The binder covers a broad surface of the Holliday junction branch migration complex subunit RuvA from Coxiella burnetii. One part is a helical patch of leucines, alanines and other nonpolar residues rimmed by charges; another offers prolines and aromatic rings on strands, loops and a helix. The binder is a 92-residue minibinder of three helices.

Target sequence: MIGHLRGIIVEKQPPYLLLEVAGVGYEITAPLSTFYHLPEPQEEILLYTHLIVREDAHTLYGFHNDHERRLFRALIKVNGVGPKLALAILSGIGPDEFVHCVLNQNIDQLVRIPGVGRKTAERLVIETKDGLSRWHTNDTPSPEGLRSSNTQPTQDAISALMALGYKPQEAKRAIDAIQKPDLSAETLIRLALKQMVLGT

Starting design: SREERARIAYQRRLAYRLVEIIERLEELERRASEETREQYERIDNQFDFLLQFLIHLHRRGLDAYDRKEEIDRMVENIFESIEQLAEEMRQQ

In silico complex, binder last:
């Protein structure tokens, strides 16, 4: 349908951007890695795109390279994996770490991704493994394929609080006080920030 | 030092602004109709992206002050989107 767009970015509201092509503004949803690869202002960019058409919306997803678009397309074909989860995988865990988890059949690591249950993780390994076996590992000089730190929601939430200037012990204490299982890192951060700033 | 004081002041101010966003989003969620749900979810996604960006900064040995101009733009865009949706809800 729409395979790529070449134009100039006129507005950014991450995860959204507006790409102007010959007087037409395309609203594009993109992962964090694409935003890190955007050019200097006024420079032209080529985005590899994927259009999803639903009854009530047309959504255009954009990627800085075809590699990530191919991963996105493979992910959304898996039952239980929609576009939002696919973007979260690309933005949070990263494409190379995710590919390593799938190729090593590391179900335990996959279920740590928010929104990925055991059944979905098993489907990810079975249904994407062959497509991902040709993943360009030379783009990832990791020596063993599991170079990544453990990406647990608790650890990610602590990381975000530390980026805000909280000490590790403060951040850990606030996160530990939230005694609900299976919350995303984002939800944990929201709850912890409210407690830390508004008090309890 | 002067830079450390500025860093601490920025981080504290940012934390308060993030909580304001959280509270505004909770209010908008309670008020959302079927017709405004998509707009609410769009703003919620902008905020989740900002939170993911903070995680990413820390993993790279940085903090929010190191990218304050980019974060300020994201925060301003989120507040602008919140005000637009809130105004739309009032006109209903």
């Amino acid at each position: 349908m729409i395979g790529h767009l070449r134009g100039i970015i006129v507005e950014k509201q991450p995860p959204y951007l507006l790409l102007e092509v010959a007087g037409v503004g395309y609203e594009i949803t993109a992962p964090l890695s694409t935003f890190y690869h955007l050019p200097e202002p006024q420079e032209e960019i080529l985005l590899y795109t994927h259009l999803i058409v639903r009854e009530d919306a047309h959504t255009l997803y954009g990627f800085h390279n075809d590699h990530e678009r191919r991963l996105f397309r493979a992910l959304i074909k898996v039952n239980g994996v929609g576009p939002k989860l696919a973007l979260a995988i690309l933005s949070g865990i990263g494409p190379d770490e995710f590919v390593h988890c799938v190729l090593n059949q590391n179900i335990d690591q996959l279920v740590r991704i928010p929104g990925v249950g055991r059944k979905t993780a098993e489907r990810l390994v079975i249904e994407t493994k062959d497509g991902l076996s040709r993943w360009h590992t030379n783009d990832t000089p990791s020596p063993e394929g599991l170079r990544s730190s453990n990406t647990q929601p608790t650890q990610d939430a602590i990381s975000a609080l530390m980026a805000l200037g909280y000490k590790p012990q403060e951040a850990k204490r606030a996160i530990d006080a939230i005694q609900k299982p299976d919350l995303s890192a984002e939800t944990l951060i929201r709850l912890a920030l409210k407690q830390m700033v508004l008090g309890t | 030092s002067r830079e450390e004081r500025a860093r601490i002041a920025y981080q504290r101010r940012l934390a308060y602004r993030l909580v304001e966003i959280i509270e505004r989003l909770e209010e908008l969620e309670r008020r959302a109709s079927e017709e405004t749900r998509e707009q609410y979810e769009r703003i919620d996604n902008q905020f989740d992206f900002l939170l993911q960006f903070l995680i990413h900064l820390h993993r790279r040995g940085l903090d929010a002050y190191d990218r304050k101009e980019e974060i300020d733009r994201m925060v301003e865009n989120i507040f602008e989107s919140i005000e637009q949706l809130a105004e739309e809800m009032r006109q209903q």

All structures and outcomes here are predicted rather than measured, and real binding may differ. Each candidate mutates the binder's running best, at first the starting design, and its mutations carry forward only if it improves on it.

Here Q46->M with I55->N is examined. Predicted binding is essentially unaffected. Position 46 trades target P15 for Q13 while staying on Y16. Binder N55 loses target I189 but hydrogen-bonds to S159, perhaps offsetting the lost packing.

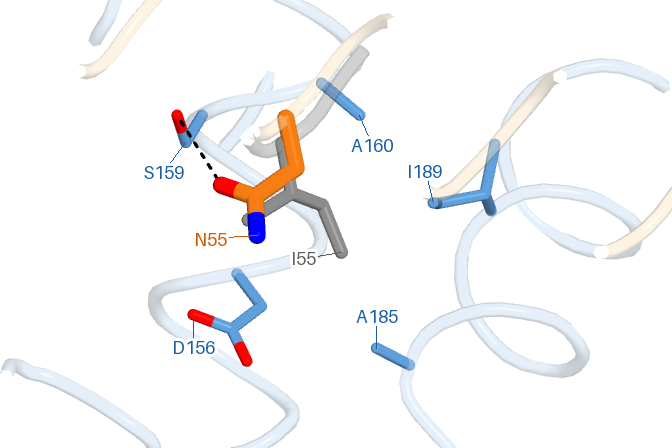
I55->N near target D156, S159 and I189, with the old side chain gray, the new one orange and target residues blue. These views use one predicted model apiece and draw its polar contacts as dashes; some don't hold up in repeat predictions, and the text doesn't count them.

Upon H56->I and H58->N, the complex is predicted to form about as readily. Position 56 leaves target L32 and Y36 for S91, while position 58 gives up target M162 and hydrogen-bonds to S159. Neither second-helix histidine seems essential.

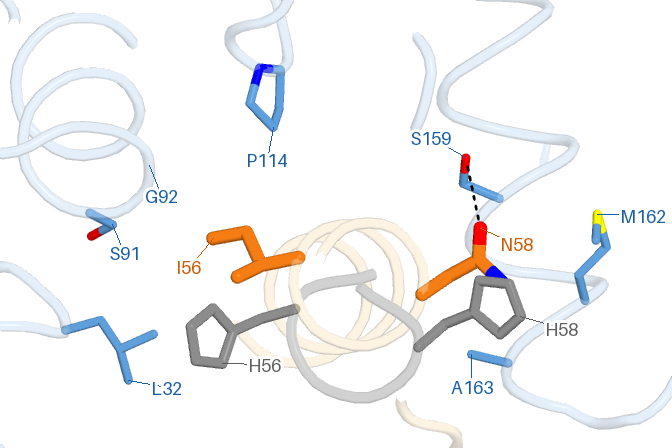
H56->I and H58->N with target L32, S91, S159 and M162.

Relative to the running best, F47->L, L62->R, D72->E and Q84->R make a roughly equivalent binder in the prediction. Leucine rests against target R190 as phenylalanine does. Binder R62 only grazes target A163, and the other two positions make no lasting contact.

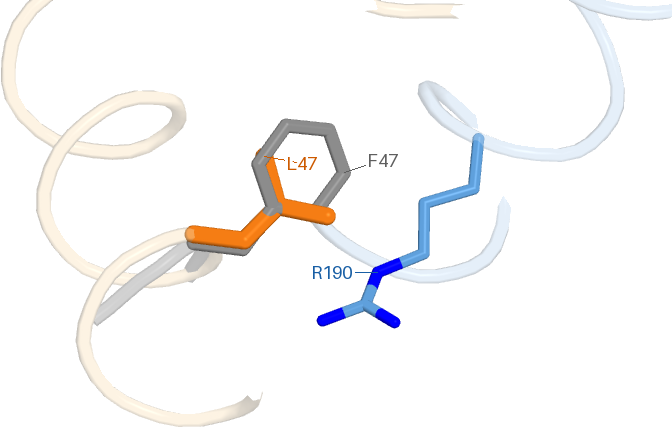
F47->L beside target R190.

The binder with A15->W, R42->L, F49->Y and H58->V is expected to bind about as avidly as the running best. The tryptophan hydrogen-bonds to target Y166 and reaches L193, M196 and L198. However, position 42 loses its salt bridge to target E27, and position 49 loses target P15 and F35, so gains and losses may cancel.

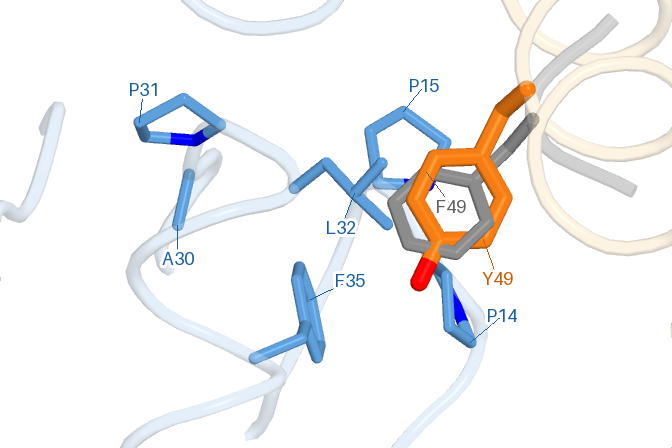
F49->Y among target P14, P15, L32 and F35.

Assuming the binder acquires H56->N and E88->R, the modelled complex is about as stable as before. Asparagine's amide reproduces histidine's hydrogen bond to target Y36 and keeps contact with L32. Binder position 88 lies off the interface.

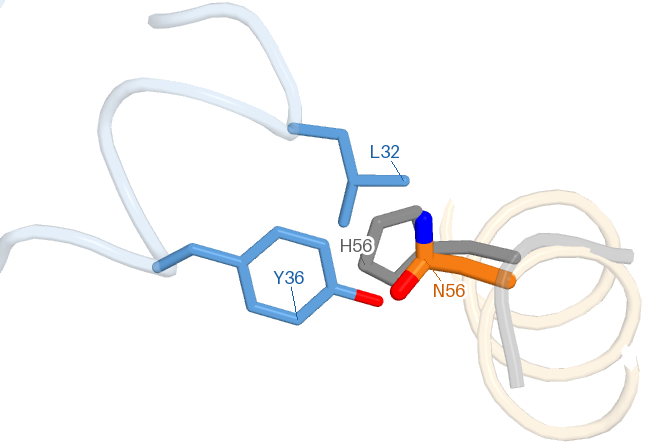
H56->N beside target L32 and Y36.

Should F53->H and N77->S be adopted, the target is predicted to be held more tightly. This becomes the running best. Histidine keeps a ring against target Y36, adds a hydrogen bond that phenylalanine cannot make, and reaches L32, although binder H56 loses its own bond to that tyrosine. Serine largely withdraws from target Q13. The histidine is the likelier cause, but neither mutation is tested alone.

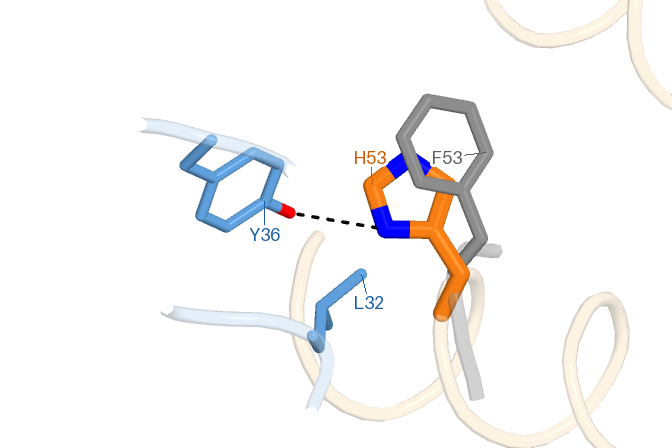
F53->H beside target L32 and Y36.

Here N45->Q with A64->N is examined. Computed binding is about the same. Glutamine preserves the hydrogen bond to target Y16, and asparagine preserves the backbone pairing with target A163. Their added contacts with target K84 and L164 bring no evident benefit.

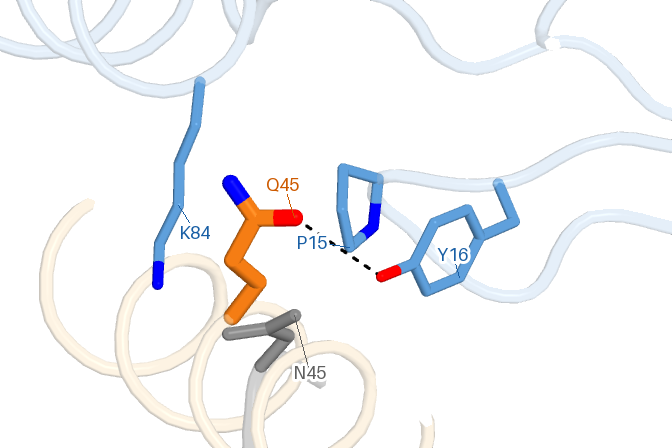
N45->Q with target P15, Y16 and K84.

Upon F49->M and R59->S, the complex is expected to form about as readily. Methionine, large and nonpolar, covers target P14, P15 and L32 as the ring does. Serine forfeits a salt bridge to target D156 and a bond to the R112 backbone, apparently at little cost.

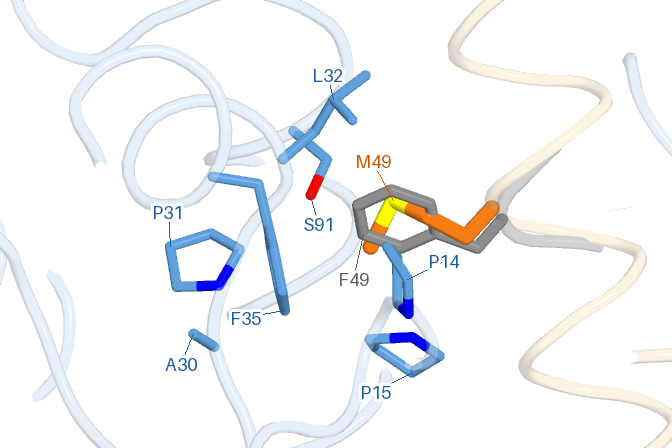
F49->M among target P14, P15 and L32.

Relative to the running best, F47->L, H58->S, R67->G and R73->E make a poorer predicted binder. The small serine loses target M162, binder I22 and L54 slip off target L193 and A160 respectively, and glycine may loosen the third helix. No single mutation can be blamed.

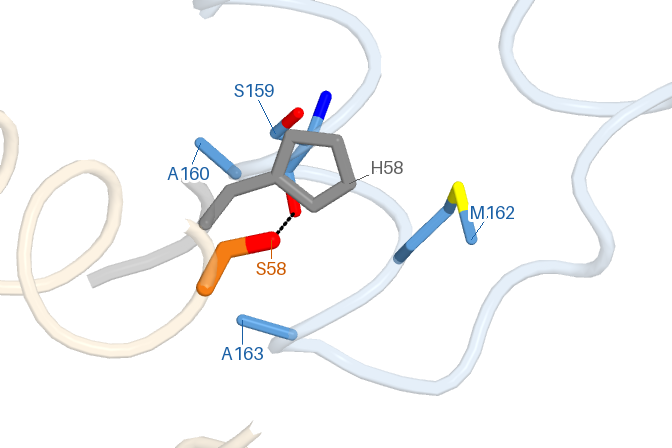
H58->S with target S159, M162 and A163.

The binder with L25->D, Q46->V, A64->M and S77->H is expected to bind less avidly than the running best. Aspartate gains a salt bridge to target R190 and histidine bonds to target K12 and Q13, but position 64 loses its backbone pairing with target A163. That loss, or the poor helix-forming tendency of aspartate and valine, may outweigh the gains.

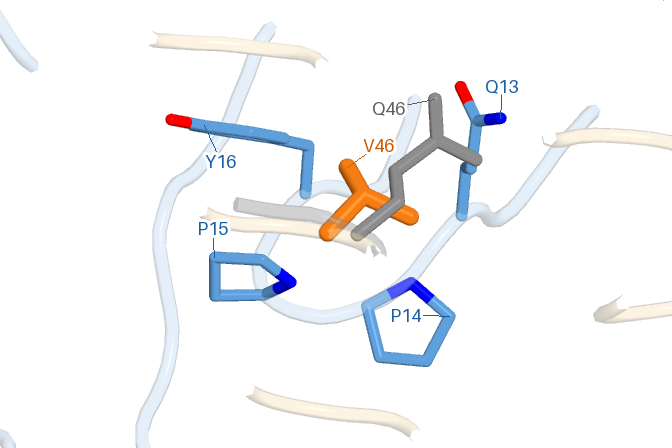
Q46->V with target Q13, P15 and Y16.

Assuming the binder acquires A15->R and E70->M, the modelled complex is more stable. Both mutations carry forward. The old side chains scarcely reach the target. Now arginine, on the first helix, lies along target L164, Y166 and L193 and hydrogen-bonds to the backbone of L164 and G165. Methionine, on the third, meets target F35 and Y36, rings that plausibly suit it better than a carboxylate. Either or both may be responsible.

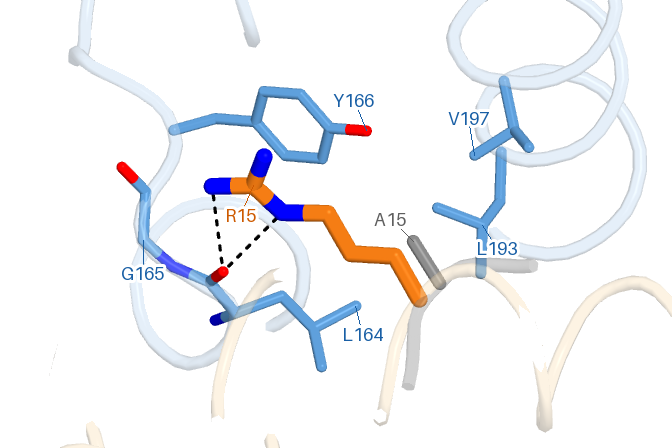
A15->R with target L164, G165, Y166 and L193.

Should R15->M and N45->D be adopted, the target is predicted to be held about equally tightly. Methionine stays on target L164 and Y166 without the backbone bonds, suggesting that packing may suffice there. Aspartate exchanges a hydrogen bond to target Y16 for a salt bridge to K84, which could also compensate.

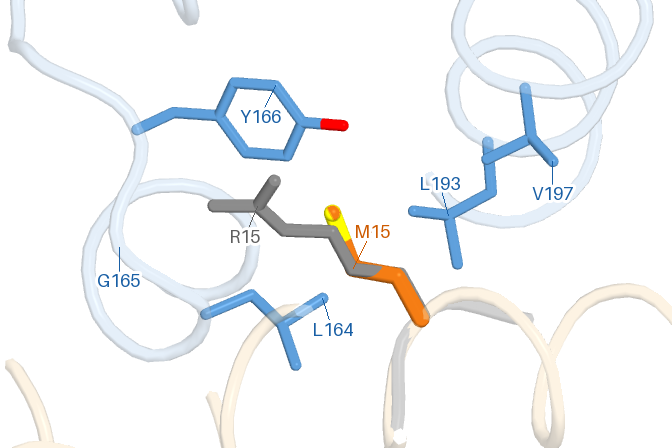
R15->M with target L164, G165 and Y166.

Here F49->V with D63->Y is examined. Predicted binding is diminished. Valine keeps target P15 and L32 but loses P14 and F35. The tyrosine, in a loop, adds contact with target G165, while binder Q11 and R15 lose theirs. An underfilled nonpolar patch and a disturbed first helix are both plausible causes.

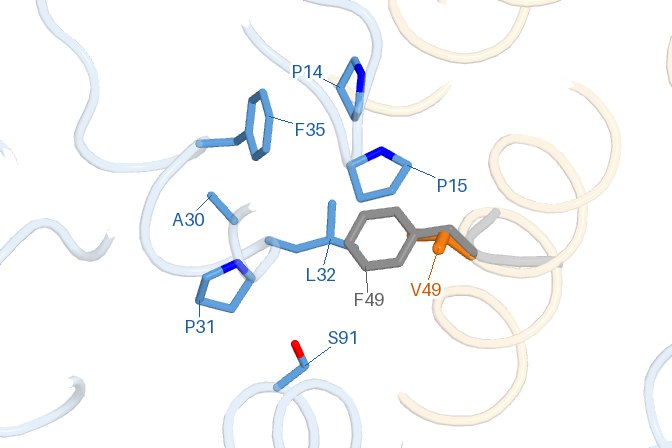
F49->V among target P14, P15, L32 and F35.

Upon H56->I, D63->S, R73->E and V75->L, the complex is predicted to form more readily. All four enter the running best. Glutamate turns a like-charge encounter with target K12 into a salt bridge. Isoleucine sits on target S91 and G92, and binder R60 gains a bond to the target's S91 backbone. Serine only brushes target A163, and leucine stays off the interface. The charge reversal is an appealing explanation, but R73->E also appears in a poorer candidate and H56->I in a neutral one, so context probably matters.

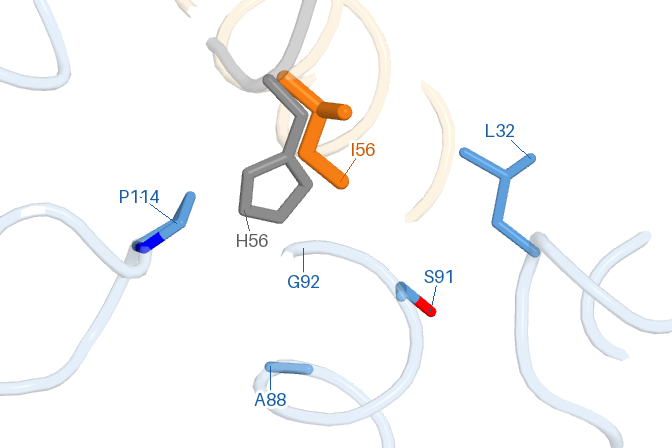
H56->I with target S91, G92 and P114.

Relative to the running best, R59->Y and R67->G make a roughly equivalent binder in the model. Tyrosine replaces the salt bridge to target D156 with a hydrogen bond and leans on R112. Glycine nearly abandons target Y36, which binder H53 and M70 still cover.

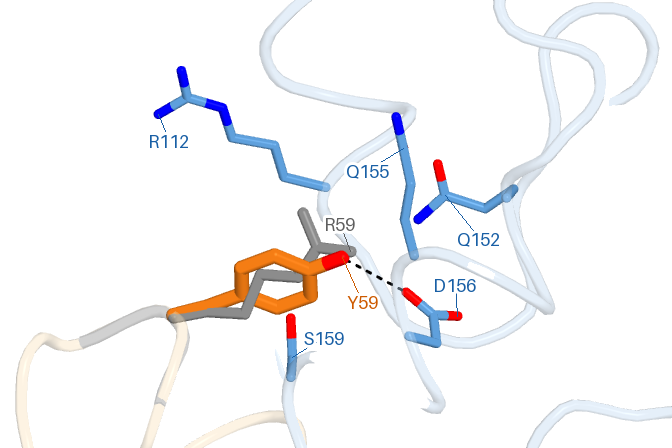
R59->Y with target R112 and D156.

The binder with R15->F and E23->M is expected to bind about as avidly as the running best. Phenylalanine trades arginine's contacts for nonpolar ones with target L193, M196 and V197, again suggesting that position 15 accepts various large side chains. Binder M23 makes no lasting contact.

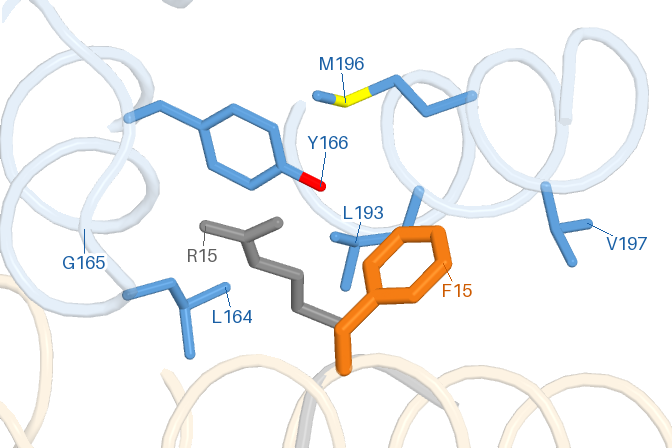
R15->F with target Y166, L193, M196 and V197.

Assuming the binder acquires D48->R and L51->N, the computed complex is about as stable as before. Arginine breaks salt bridges to target K84 and R190 and puts a positive charge near the latter. Asparagine keeps leucine's neighbours and hydrogen-bonds to target E186. The contacts do not readily explain why the reversal is tolerated.

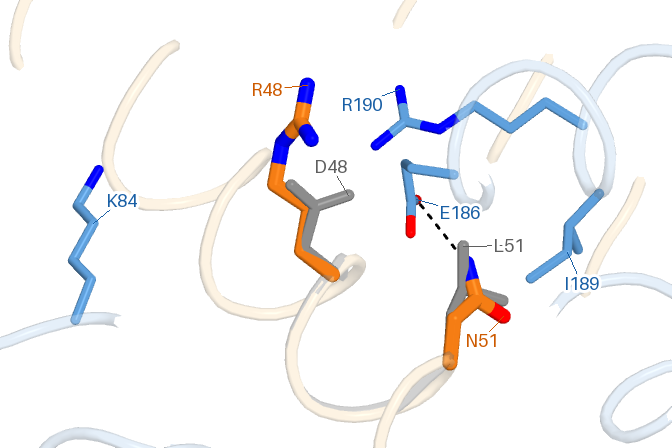
D48->R and L51->N with target K84, E186, I189 and R190.

Should F47->L and S77->D be adopted, the target is predicted to be held more weakly. Leucine still meets target R190 and aspartate settles against target Q13, so the direct contacts explain little. Losses elsewhere, including binder R42's hydrogen bond to target Q13, may contribute.

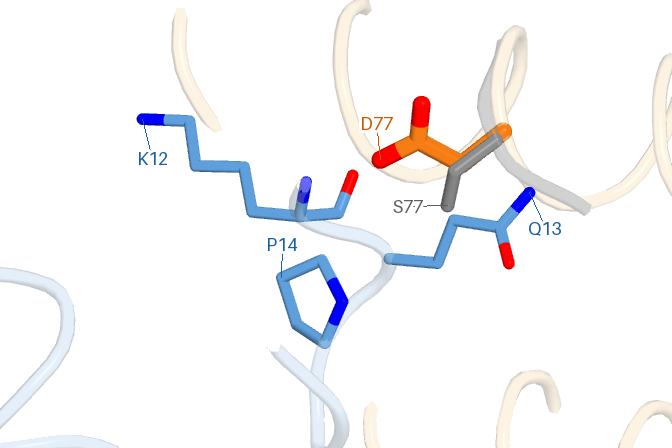
S77->D with target K12, Q13 and P14.

Here I55->T with M74->F is examined. Predicted binding is essentially unaffected. Threonine loses target A160 and I189 but hydrogen-bonds to the D156 backbone, while phenylalanine keeps target P14 and adds L32. As with asparagine at position 55, a polar contact may stand in for packing.

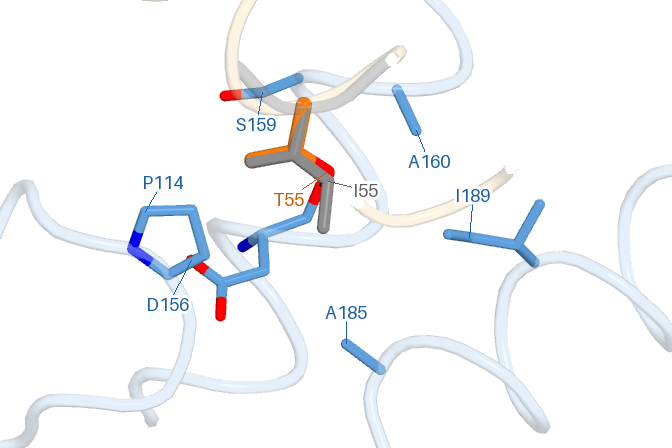
I55->T with target D156, S159, A160 and I189.

The best design overall carries A15->R, F53->H, H56->I, D63->S, E70->M, R73->E, V75->L and N77->S. It is predicted to be a far better binder than the starting design, and its interface is modelled with confidence.

Final design: SREERARIAYQRRLRYRLVEIIERLEELERRASEETREQYERIDNQFDFLLQHLIILHRRGLSAYDRKEMIDEMLESIFESIEQLAEEMRQQ

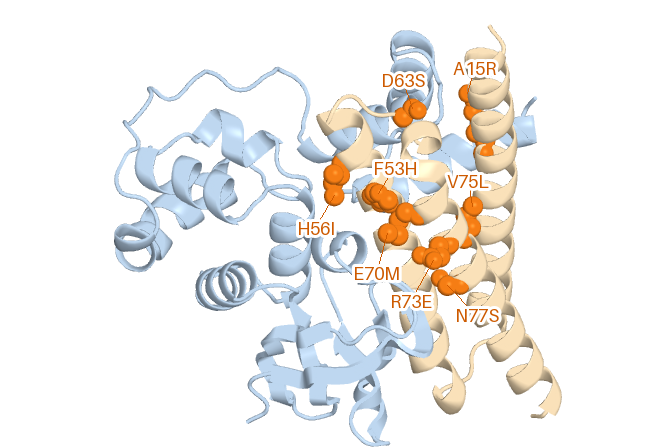
The final complex, with the target pale blue, the binder pale orange and side chains that differ from the start as orange spheres.

The predictions favor a binder that covers both parts of this surface, though every candidate combines mutations, so preferences at single positions remain inferences. On the helical patch, nonpolar binder L14, L18, V19, I22 and L54 cover the region around target L164 and L193, while acidic binder E26 and D44 pair with target K194 and R190; none of these binder positions is varied. Binder position 15 appears to want a large side chain, with arginine, methionine and phenylalanine all serving.

On the other part, the predictions favor a large nonpolar residue at binder position 49 over target P14, P15 and L32, a hydrogen-bonding ring at 53 beside target Y36, methionine at 70 against target F35 and Y36, and possibly an acid at 73 facing target K12. Binder positions 45, 55, 56 and 59 look tolerant.

They argue against shrinking binder position 49 to valine and against losing the backbone bond between binder position 64 and target A163. Serine at binder position 58 and histidine or aspartate at 77 occur only in poorer candidates, and F47->L never accompanies an improvement. An added hydrogen bond or salt bridge does not reliably improve predicted binding, especially when existing packing is lost along with it.